# Shaping an antibody against a Spo0A domain protein

A methionine projects from a helix of the target, offering a flexible, oily side chain among charged neighbours. The target is a bacterial Sporulation initiation factor Spo0A C-terminal domain-containing protein, and the binder is an antibody Fv.

Target sequence: MSERTAKDAIKKIAKREGKSESEIRQEMEKAIMIGFLNKGTRNMWDNLFGVGKLPSPEEFITVLSMNVGKKKKWDKKAYF

Starting antibody: VH: QVQLQESGPGLVKPSETLSLTCTVSGFSIGDYSWHWVRQAPGKGLEWLGVIDGEENTAYNTPFTSRLTISVDTSKNQFSLKLSSVTAADTAVYYCARWYLYAFDHWGQGTLVTVSS VL: EIVLTQSPDFQSVTPKEKVTITCRASQSVGSALHWYQQKPDQSPKLLIKHATELVSGIPSRFSGSGSGTDFTLTINSLEAEDAATYYCQQHRVLPFTFGQGTKLEIK

A model of the two together, with the target as the first chain:
């Protein structure tokens, strides 16, 4: 998924939820930070985004969309 | 009214442990991540580390062996301990809230001087 | 570690002039860059987030531009109250890092 497509996904989520794009982005940033700091997911996080990298909401959506169809097992509240 | 307030001894002897507490009001400490940033006199800002409400931490590389950040949710406080201090650790220490990918609230800072 | 290099280190400026401060990152940070203002004996204050987004309550004379490695903070018409030290900060990769600061003084 390109960054342009990830931005479109944020727009669609905002419209569906009755929220602004800014509100959806802010909620994602909060959830991403929680997952970023979780030691139980450190290796998975580093493999997905790069060692120590804090992804943008667009980058987060892009990487997740590329991995959902590969049946990866995700037991992390921060992604959902 | 949101406030962060640093507290602790302003003078610490070399080789001892610098210990600071940040008291948070207006937020539940469990809902955000909390950072320590310091500034040596006349110098720039240096990020030290972070803790979240689940006690996950990350520390700046030079401090990984000397720095401990902890949280006490019952007191709505988080704390810094920096061991084996030297004169190079003399600085104003700030606590800060990280929210929406930015440091949106800062304490007023507290000067800690490392001197015999 | 990503090093942020600001330019200039110091600038003496006449009121109402346009001021430009630059920040260069040693590797790309995308738009993961903020600008802070710090007045003497005060804590830092967030001005610009995500390279270009003006924070609510900050005067519109402040603006930010750039992405990747080259960033600019602009003050269109400097006011006396803008005398301060300005820092860029990246949050793309741990450890978070700040530029060395740019001190602005009023002539």
């Amino acid at each position: 998924m390109s960054e342009r497509t990830a931005k479109d996904a944020i727009k669609k989520i905002a419209k569906r939820e009755g929220k602004s794009e800014s509100e959806i982005r802010q909620e994602m940033e909060k959830a991403i930070m929680i997952g970023f700091l979780n030691k139980g997911t450190r290796n998975m996080w580093d493999n997905l985004f790069g060692v120590g990298k804090l992804p943008s909401p667009e980058e987060f959506i892009t990487v997740l969309s590329m991995n959902v169809g590969k049946k990866k097992k995700w037991d992390k509240k921060a992604y959902f | 009214q949101v406030q962060l307030q640093e507290s602790g001894p302003g003078l610490v002897k070399p080789s001892e442990t610098l210990s600071l507490t940040c008291t948070v009001s207006g937020f539940s400490i469990g809902d955000y991540s909390w950072h320590w940033v310091r500034q040596a006199p006349g110098k720039g800002l240096e990020w030290l580390g972070v803790i979240d409400g689940e006690e996950n931490t990350a520390y700046n590389t030079p401090f990984t062996s000397r720095l401990t950040i902890s949280v006490d949710t019952s007191k709505n406080q988080f704390s810094l301990k920096l061991s084996s201090v030297t004169a190079a650790d003399t600085a104003v220490y700030y606590c800060a809230r990280w929210y929406l990918y930015a440091f949106d609230h800062w304490g007023q800072g507290t000067l800690v001087t490392v001197s015999s | 570690e990503i090093v942020l290099t600001q330019s200039p280190d110091f600038q003496s400026v006449t009121p109402k002039e346009k001021v430009t401060i630059t920040c260069r990152a040693s590797q790309s940070v995308g738009s993961a860059l903020h600008w802070y203002q710090q007045k003497p004996d005060q804590s830092p204050k967030l001005l610009i987030k995500h390279a270009t987004e003006l924070v609510s309550g900050i005067p519109s004379r402040f603006s930010g531009s750039g992405s990747g490695t080259d960033f600019t903070l602009t003050i269109n018409s400097l006011e006396a109250e803008d005398a301060a030290t300005y820092y860029c900060q990246q949050h793309r990769v741990l450890p978070f890092t700040f530029g060395q600061g740019t001190k602005l003084e009023i002539k």

All structures and binding outcomes here come from computation, not from experiment. H: and L: mark the antibody's heavy and light chains, each numbered sequentially, and unprefixed residues belong to the target. Each step makes its swaps in the parent sequence, the best design so far.

## H:p.Ser33Lys + L:p.Leu94Arg

H:Ser33 in CDR-H1 grazes Met33 and Leu37, while L:Leu94 in CDR-L3 rests on Phe36 and shares a backbone hydrogen bond with Gly52. What happens when both become long and positive?

The variant is predicted to bind far worse and is dropped. No reliable pose emerges. Charges probably suit this hydrophobic patch poorly, though neither swap can be blamed individually.

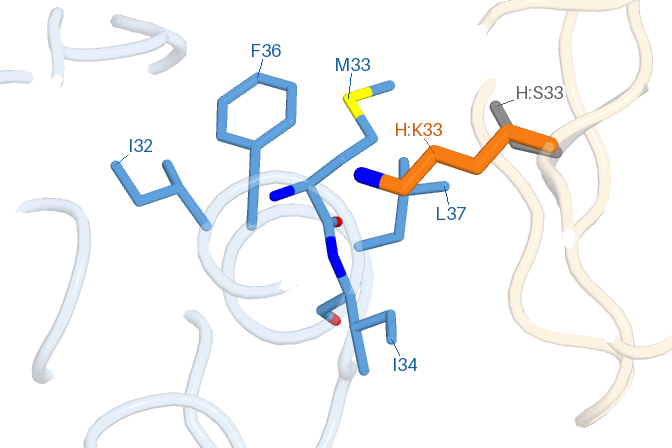
H:p.Ser33Lys is overlaid on the parent's pose near Met33, Phe36 and Leu37, with the old side chain gray, the new one orange and target residues blue. The close-ups each come from a single predicted structure, whose polar contacts are dashed; only those that persist from model to model count as bonds in the text.

## H:p.Trp98Phe

H:Trp98 in CDR-H3 lies against Met33. How does a smaller aromatic ring fare?

It is superior by the score and joins the parent sequence. H:Phe98 touches both Met33 and Leu54, and H:Tyr99 now meets Lys30. Less bulk may let the loop settle more closely.

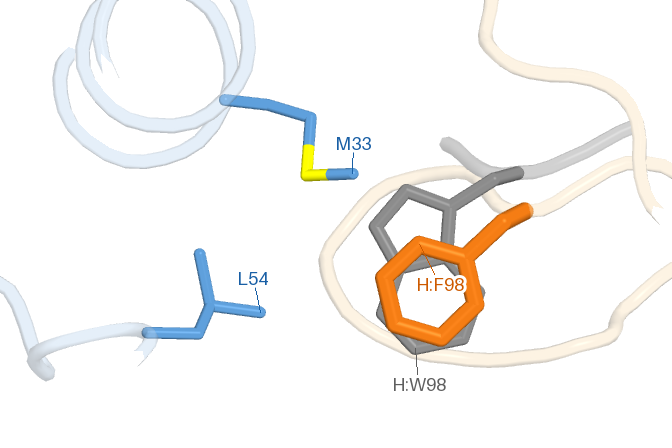
H:p.Trp98Phe is shown with Met33 and Leu54.

## H:p.Tyr101Met

H:Tyr101 in CDR-H3 contacts Glu29, Leu54 and Pro55, and hydrogen-bonds to the Pro55 backbone. What does methionine do here?

Predicted binding is about the same, so tyrosine stays. H:Met101 touches Glu29, Ile32 and Leu54, while L:Phe96 replaces H:Phe98 against Leu54. New hydrophobic contact plausibly offsets the loss at Pro55.

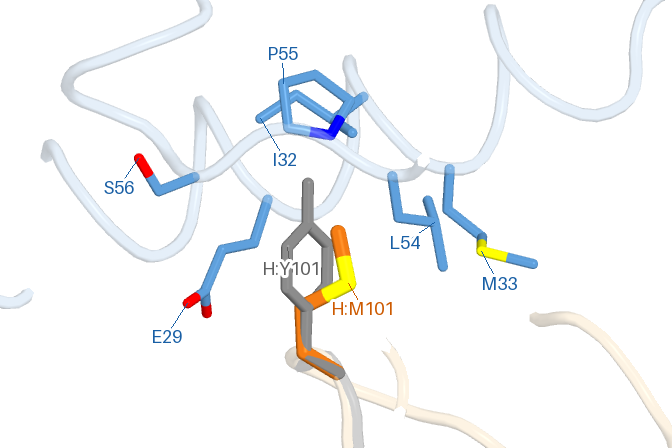
H:p.Tyr101Met appears among Glu29, Ile32, Leu54 and Pro55.

## H:p.Ser33Gly + H:p.Asn56Asp

H:Ser33 skims Met33 and Leu37. H:Asn56 in CDR-H2 lies along Leu37, Asn38 and Lys39, hydrogen-bonding to the Lys39 backbone. What follows from removing one side chain and making the other acidic?

The score hardly moves, and neither swap is kept. H:Gly33 has no stable contact, H:Asp56 retains only Leu37, and H:Tyr99 and L:Val93 lose their packing against Lys30 and Lys53, respectively. In possible compensation, H:Asp31 bonds with Gln26 and Lys30, and H:Tyr32 reaches Gln26.

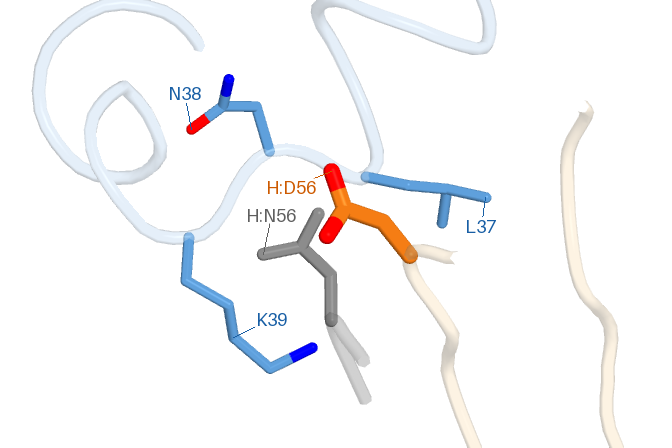
H:p.Asn56Asp is drawn beside Leu37, Asn38 and Lys39.

## H:p.Glu55Asp

H:Glu55 in CDR-H2 only brushes Lys39. Does shortening it matter?

The two are level by the score, and the parent sequence stands. H:Asp55 is similarly peripheral and carries the same charge, which probably explains the tie.

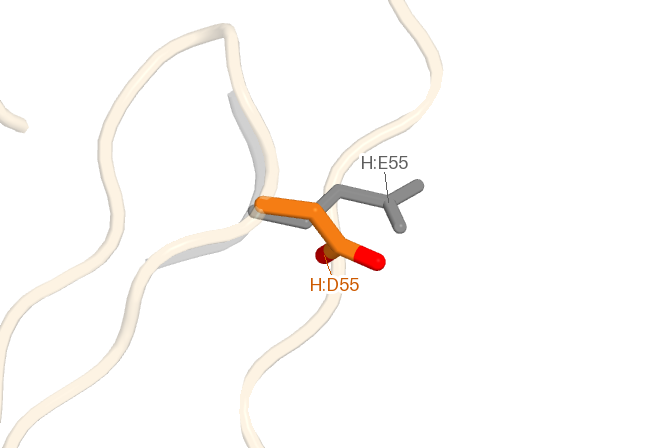
H:p.Glu55Asp is shown with no target residue near enough to draw.

## L:p.Arg92Tyr

L:Arg92 in CDR-L3 forms a salt bridge with Glu59 and a backbone hydrogen bond with Leu54, and lies against the positive Lys53. How does a neutral ring compare?

Tyrosine is predicted to bind better and is carried forward. It preserves the Lys53 contact and the Leu54 bond, and L:Phe96 gains contact with Leu54. Relief from charge repulsion may outweigh the lost salt bridge.

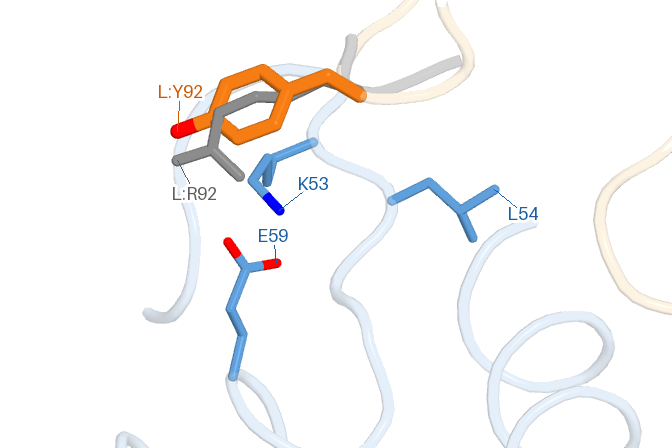
L:p.Arg92Tyr appears with Lys53, Leu54 and Glu59.

## H:p.Phe98Met + H:p.Tyr99His

H:Phe98 touches Met33 and Leu54, while H:Tyr99 leans on Lys30 and hydrogen-bonds to it. What comes of a flexible chain and a smaller ring?

The pair is superior by the score, and both swaps enter the parent sequence. H:Met98 contacts Glu29 and Met33, and H:His99 and H:Tyr32 meet Gln26. H:Asp31 gains a backbone hydrogen bond to Gln26 and a salt bridge with Lys30, although H:Asn56 releases Lys39 and H:Leu100 leaves Lys30. A closer fit along the helix seems likely, but the credit cannot be divided.

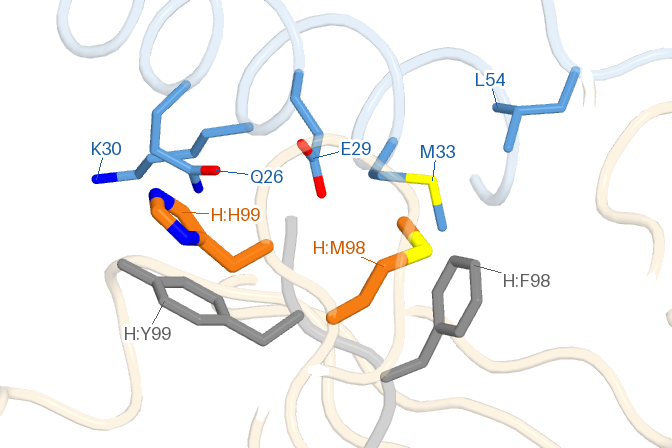
H:p.Phe98Met + H:p.Tyr99His is shown with Gln26, Glu29, Lys30, Met33 and Leu54.

## H:p.Gly30Ile + H:p.Leu100Asp

H:Gly30 in CDR-H1 grazes Lys30. H:Leu100 in CDR-H3 covers Ser22, Arg25 and Gln26, with backbone hydrogen bonds to Gln26 and Glu29. What if the first grows and the second turns acidic?

Predicted binding is essentially unchanged, and the pair is set aside. H:Ile30 remains marginal, and H:Asp100 keeps only the Glu29 bond. The contacts do not explain why the losses cost so little.

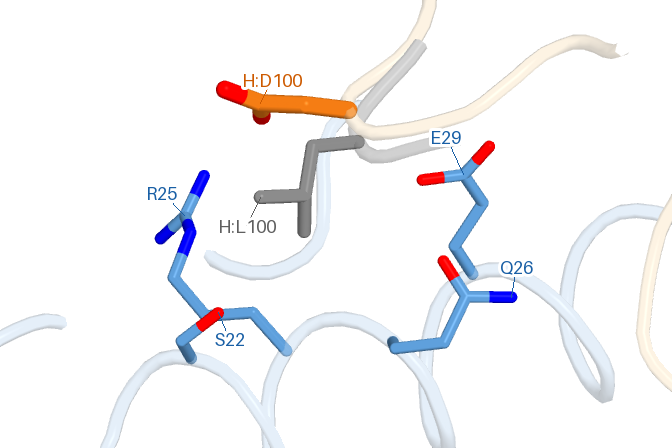
H:p.Leu100Asp is drawn near Ser22, Arg25, Gln26 and Glu29.

## H:p.Asp52Ser

H:Asp52 in CDR-H2 sits against Ile34 and Leu37. How does a small, uncharged residue perform?

It roughly ties by the score, so aspartate remains. H:Ser52 scarcely reaches Leu37. Removing a charge beside oily residues may balance the lost packing.

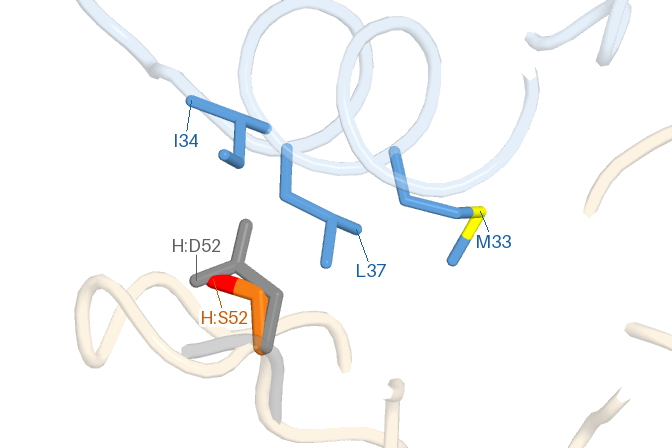
H:p.Asp52Ser appears beside Met33, Ile34 and Leu37.

## H:p.Tyr101Ala

H:Tyr101 now spans Glu29, Leu54, Pro55, Ser56 and Pro57, bonding to the Pro55 backbone and, through its own backbone, to Glu29. What is the effect of trimming it to a methyl group?

The variant is predicted to bind worse and is discarded. H:Ala101 retains just the Glu29 bond, and H:Met98 loses touch with Glu29. This hollow apparently needs a substantial side chain.

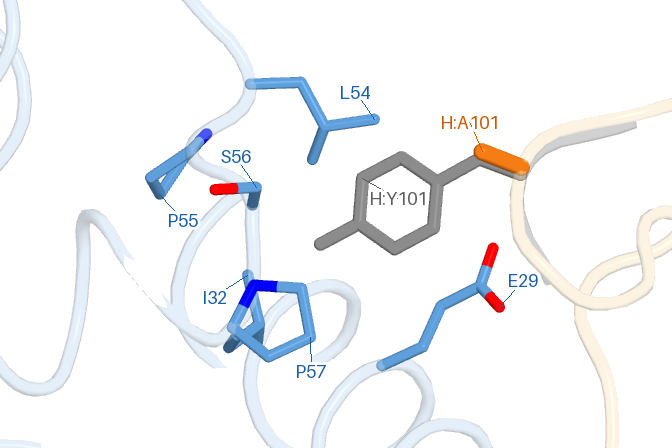
H:p.Tyr101Ala is shown among Glu29, Leu54, Pro55, Ser56 and Pro57.

## H:p.Tyr101Trp + L:p.Tyr92Trp

H:Tyr101 bridges Glu29 and the stretch from Leu54 to Pro57, while L:Tyr92 engages Lys53 and Leu54. What happens when both rings are enlarged?

The result is inferior by the score, so both tyrosines stay. L:Trp92 keeps the same contacts. H:Trp101 holds Glu29 and Leu54 but trades Pro55 through Pro57 for Ile32 and Met33, and H:Met98 leaves Glu29. That shift may be the cost, though neither swap is tested alone.

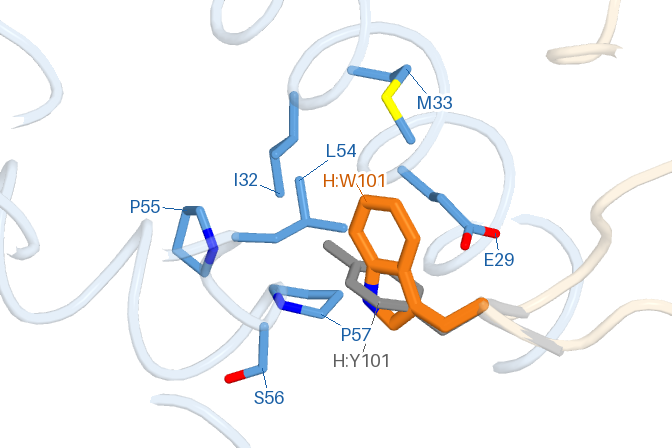
H:p.Tyr101Trp appears with Glu29, Ile32, Met33 and Leu54 through Pro57.

## L:p.Leu94Val

L:Leu94 rests on Phe36 and bonds backbone to backbone with Gly52. Does a shorter branched side chain change anything?

Valine is predicted to bind about equally well and is not adopted. Both interactions persist, suggesting that either aliphatic residue covers Phe36 adequately.

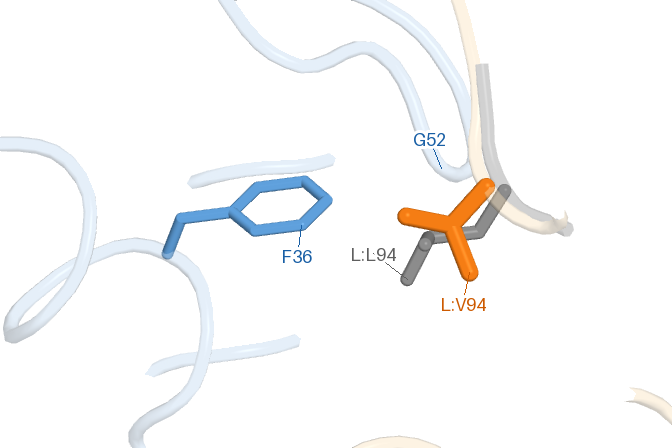
L:p.Leu94Val is drawn with Phe36 and Gly52.

## H:p.Thr57Ala + H:p.Tyr101His

H:Thr57 in CDR-H2 makes a backbone hydrogen bond to Lys39, and H:Tyr101 lies against Glu29 and Leu54 through Pro57. How do alanine and histidine compare?

By the score they are far inferior, and the parent sequence is retained. H:Ala57 merely brushes Lys39, H:His101 keeps only Glu29 and Leu54, and H:Met98 loses Glu29. A smaller, more polar ring may fill the hollow poorly, and the lost Lys39 bond could also contribute.

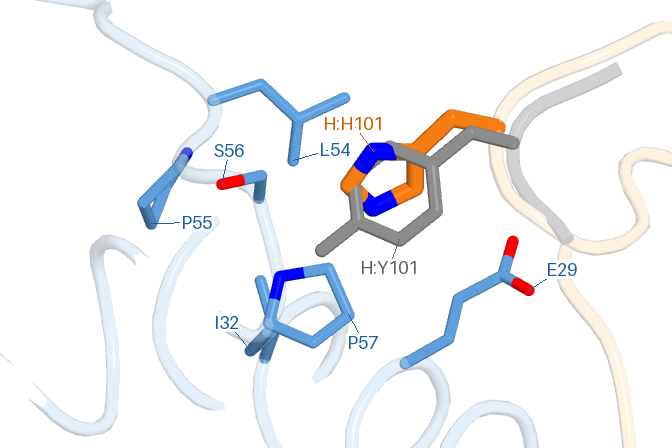
H:p.Tyr101His is shown near Glu29, Ile32 and Leu54 through Pro57.

## H:p.Leu100Asn

H:Leu100 lies over Ser22, Arg25 and Gln26, its backbone bonded to Gln26 and Glu29. What does a neutral amide do in its place?

Asparagine is predicted to bind worse, so leucine stays. H:Asn100 only skims Gln26 and Glu29. The backbone bonds from H:Asp31 to Gln26 and H:Tyr101 to Glu29 vanish, as does the contact between H:Met98 and Glu29. Since the aspartate variant also loses leucine's packing yet holds level, disturbed backbone bonding is the likelier cause.

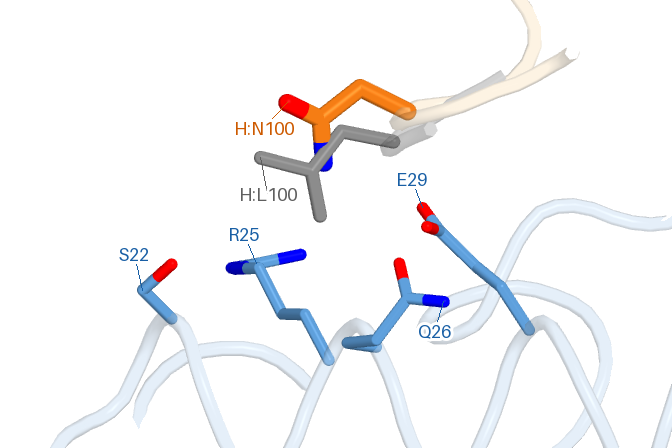
H:p.Leu100Asn appears beside Ser22, Arg25, Gln26 and Glu29.

## H:p.Tyr32Asn + H:p.Asn56Phe

H:Tyr32 in CDR-H1 touches Gln26, and H:Asn56 touches Leu37. What results from removing one ring and adding another?

Predicted binding stays about level, and neither swap is taken up. H:Asn32 hardly reaches Gln26, but H:His99 hydrogen-bonds to it, and H:Phe56 spreads across Ile34, Leu37 and Asn38. Gains and losses may cancel.

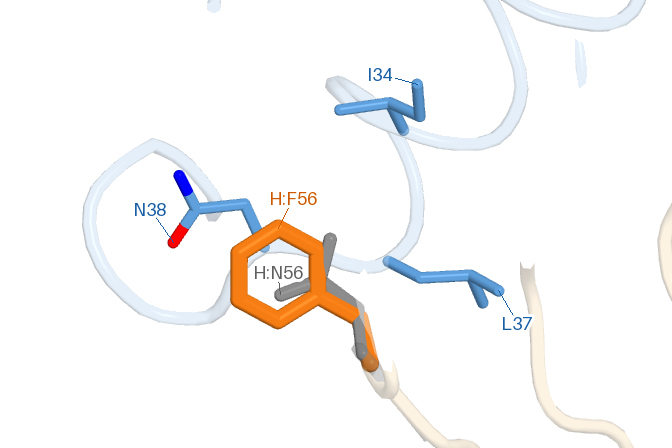
H:p.Asn56Phe is drawn with Ile34, Leu37 and Asn38.

## H:p.Trp98Met + H:p.Tyr99His + L:p.Arg92Tyr

The best design overall carries these three swaps and is predicted to bind far better than the starting antibody, with a confidently modelled interface.

Final antibody: VH: QVQLQESGPGLVKPSETLSLTCTVSGFSIGDYSWHWVRQAPGKGLEWLGVIDGEENTAYNTPFTSRLTISVDTSKNQFSLKLSSVTAADTAVYYCARMHLYAFDHWGQGTLVTVSS VL: EIVLTQSPDFQSVTPKEKVTITCRASQSVGSALHWYQQKPDQSPKLLIKHATELVSGIPSRFSGSGSGTDFTLTINSLEAEDAATYYCQQHYVLPFTFGQGTKLEIK

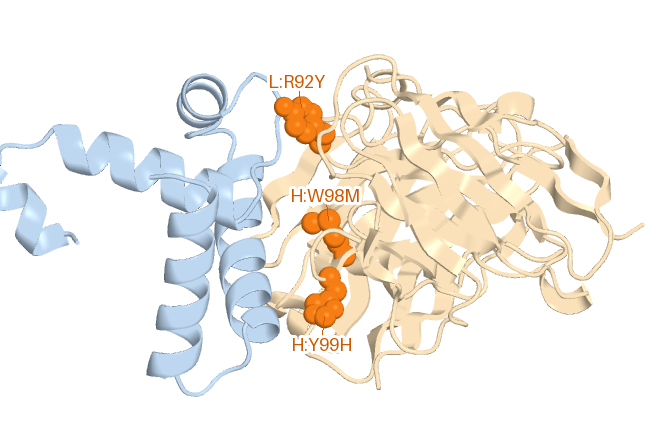
The whole final complex shows the target in pale blue, the antibody in pale orange and the side chains changed from the start as orange spheres.

The predictions favor an interface centred on CDR-H3, against the helix from Ser22 to Met33. At H:98 they prefer a hydrophobic side chain slimmer than tryptophan, with H:Met98 and H:His99 the best pairing tried. H:100 should preserve the loop's backbone bonds to Glu29, as leucine does. H:101 needs a sizeable, largely nonpolar side chain between Glu29 and Leu54: tyrosine serves, and methionine matches it in an earlier parent sequence.

Around that core, they favor neutral tyrosine over arginine at L:92 beside Lys53, and accept leucine or valine at L:94 against Phe36. CDR-H2 covers Ile34 and Leu37 and tolerates several swaps without gain. They disfavor alanine at H:101 and asparagine at H:100. On the evidence of paired swaps only, they also caution against tryptophan or histidine at H:101, and against long positive side chains facing Met33, Phe36 and Leu37.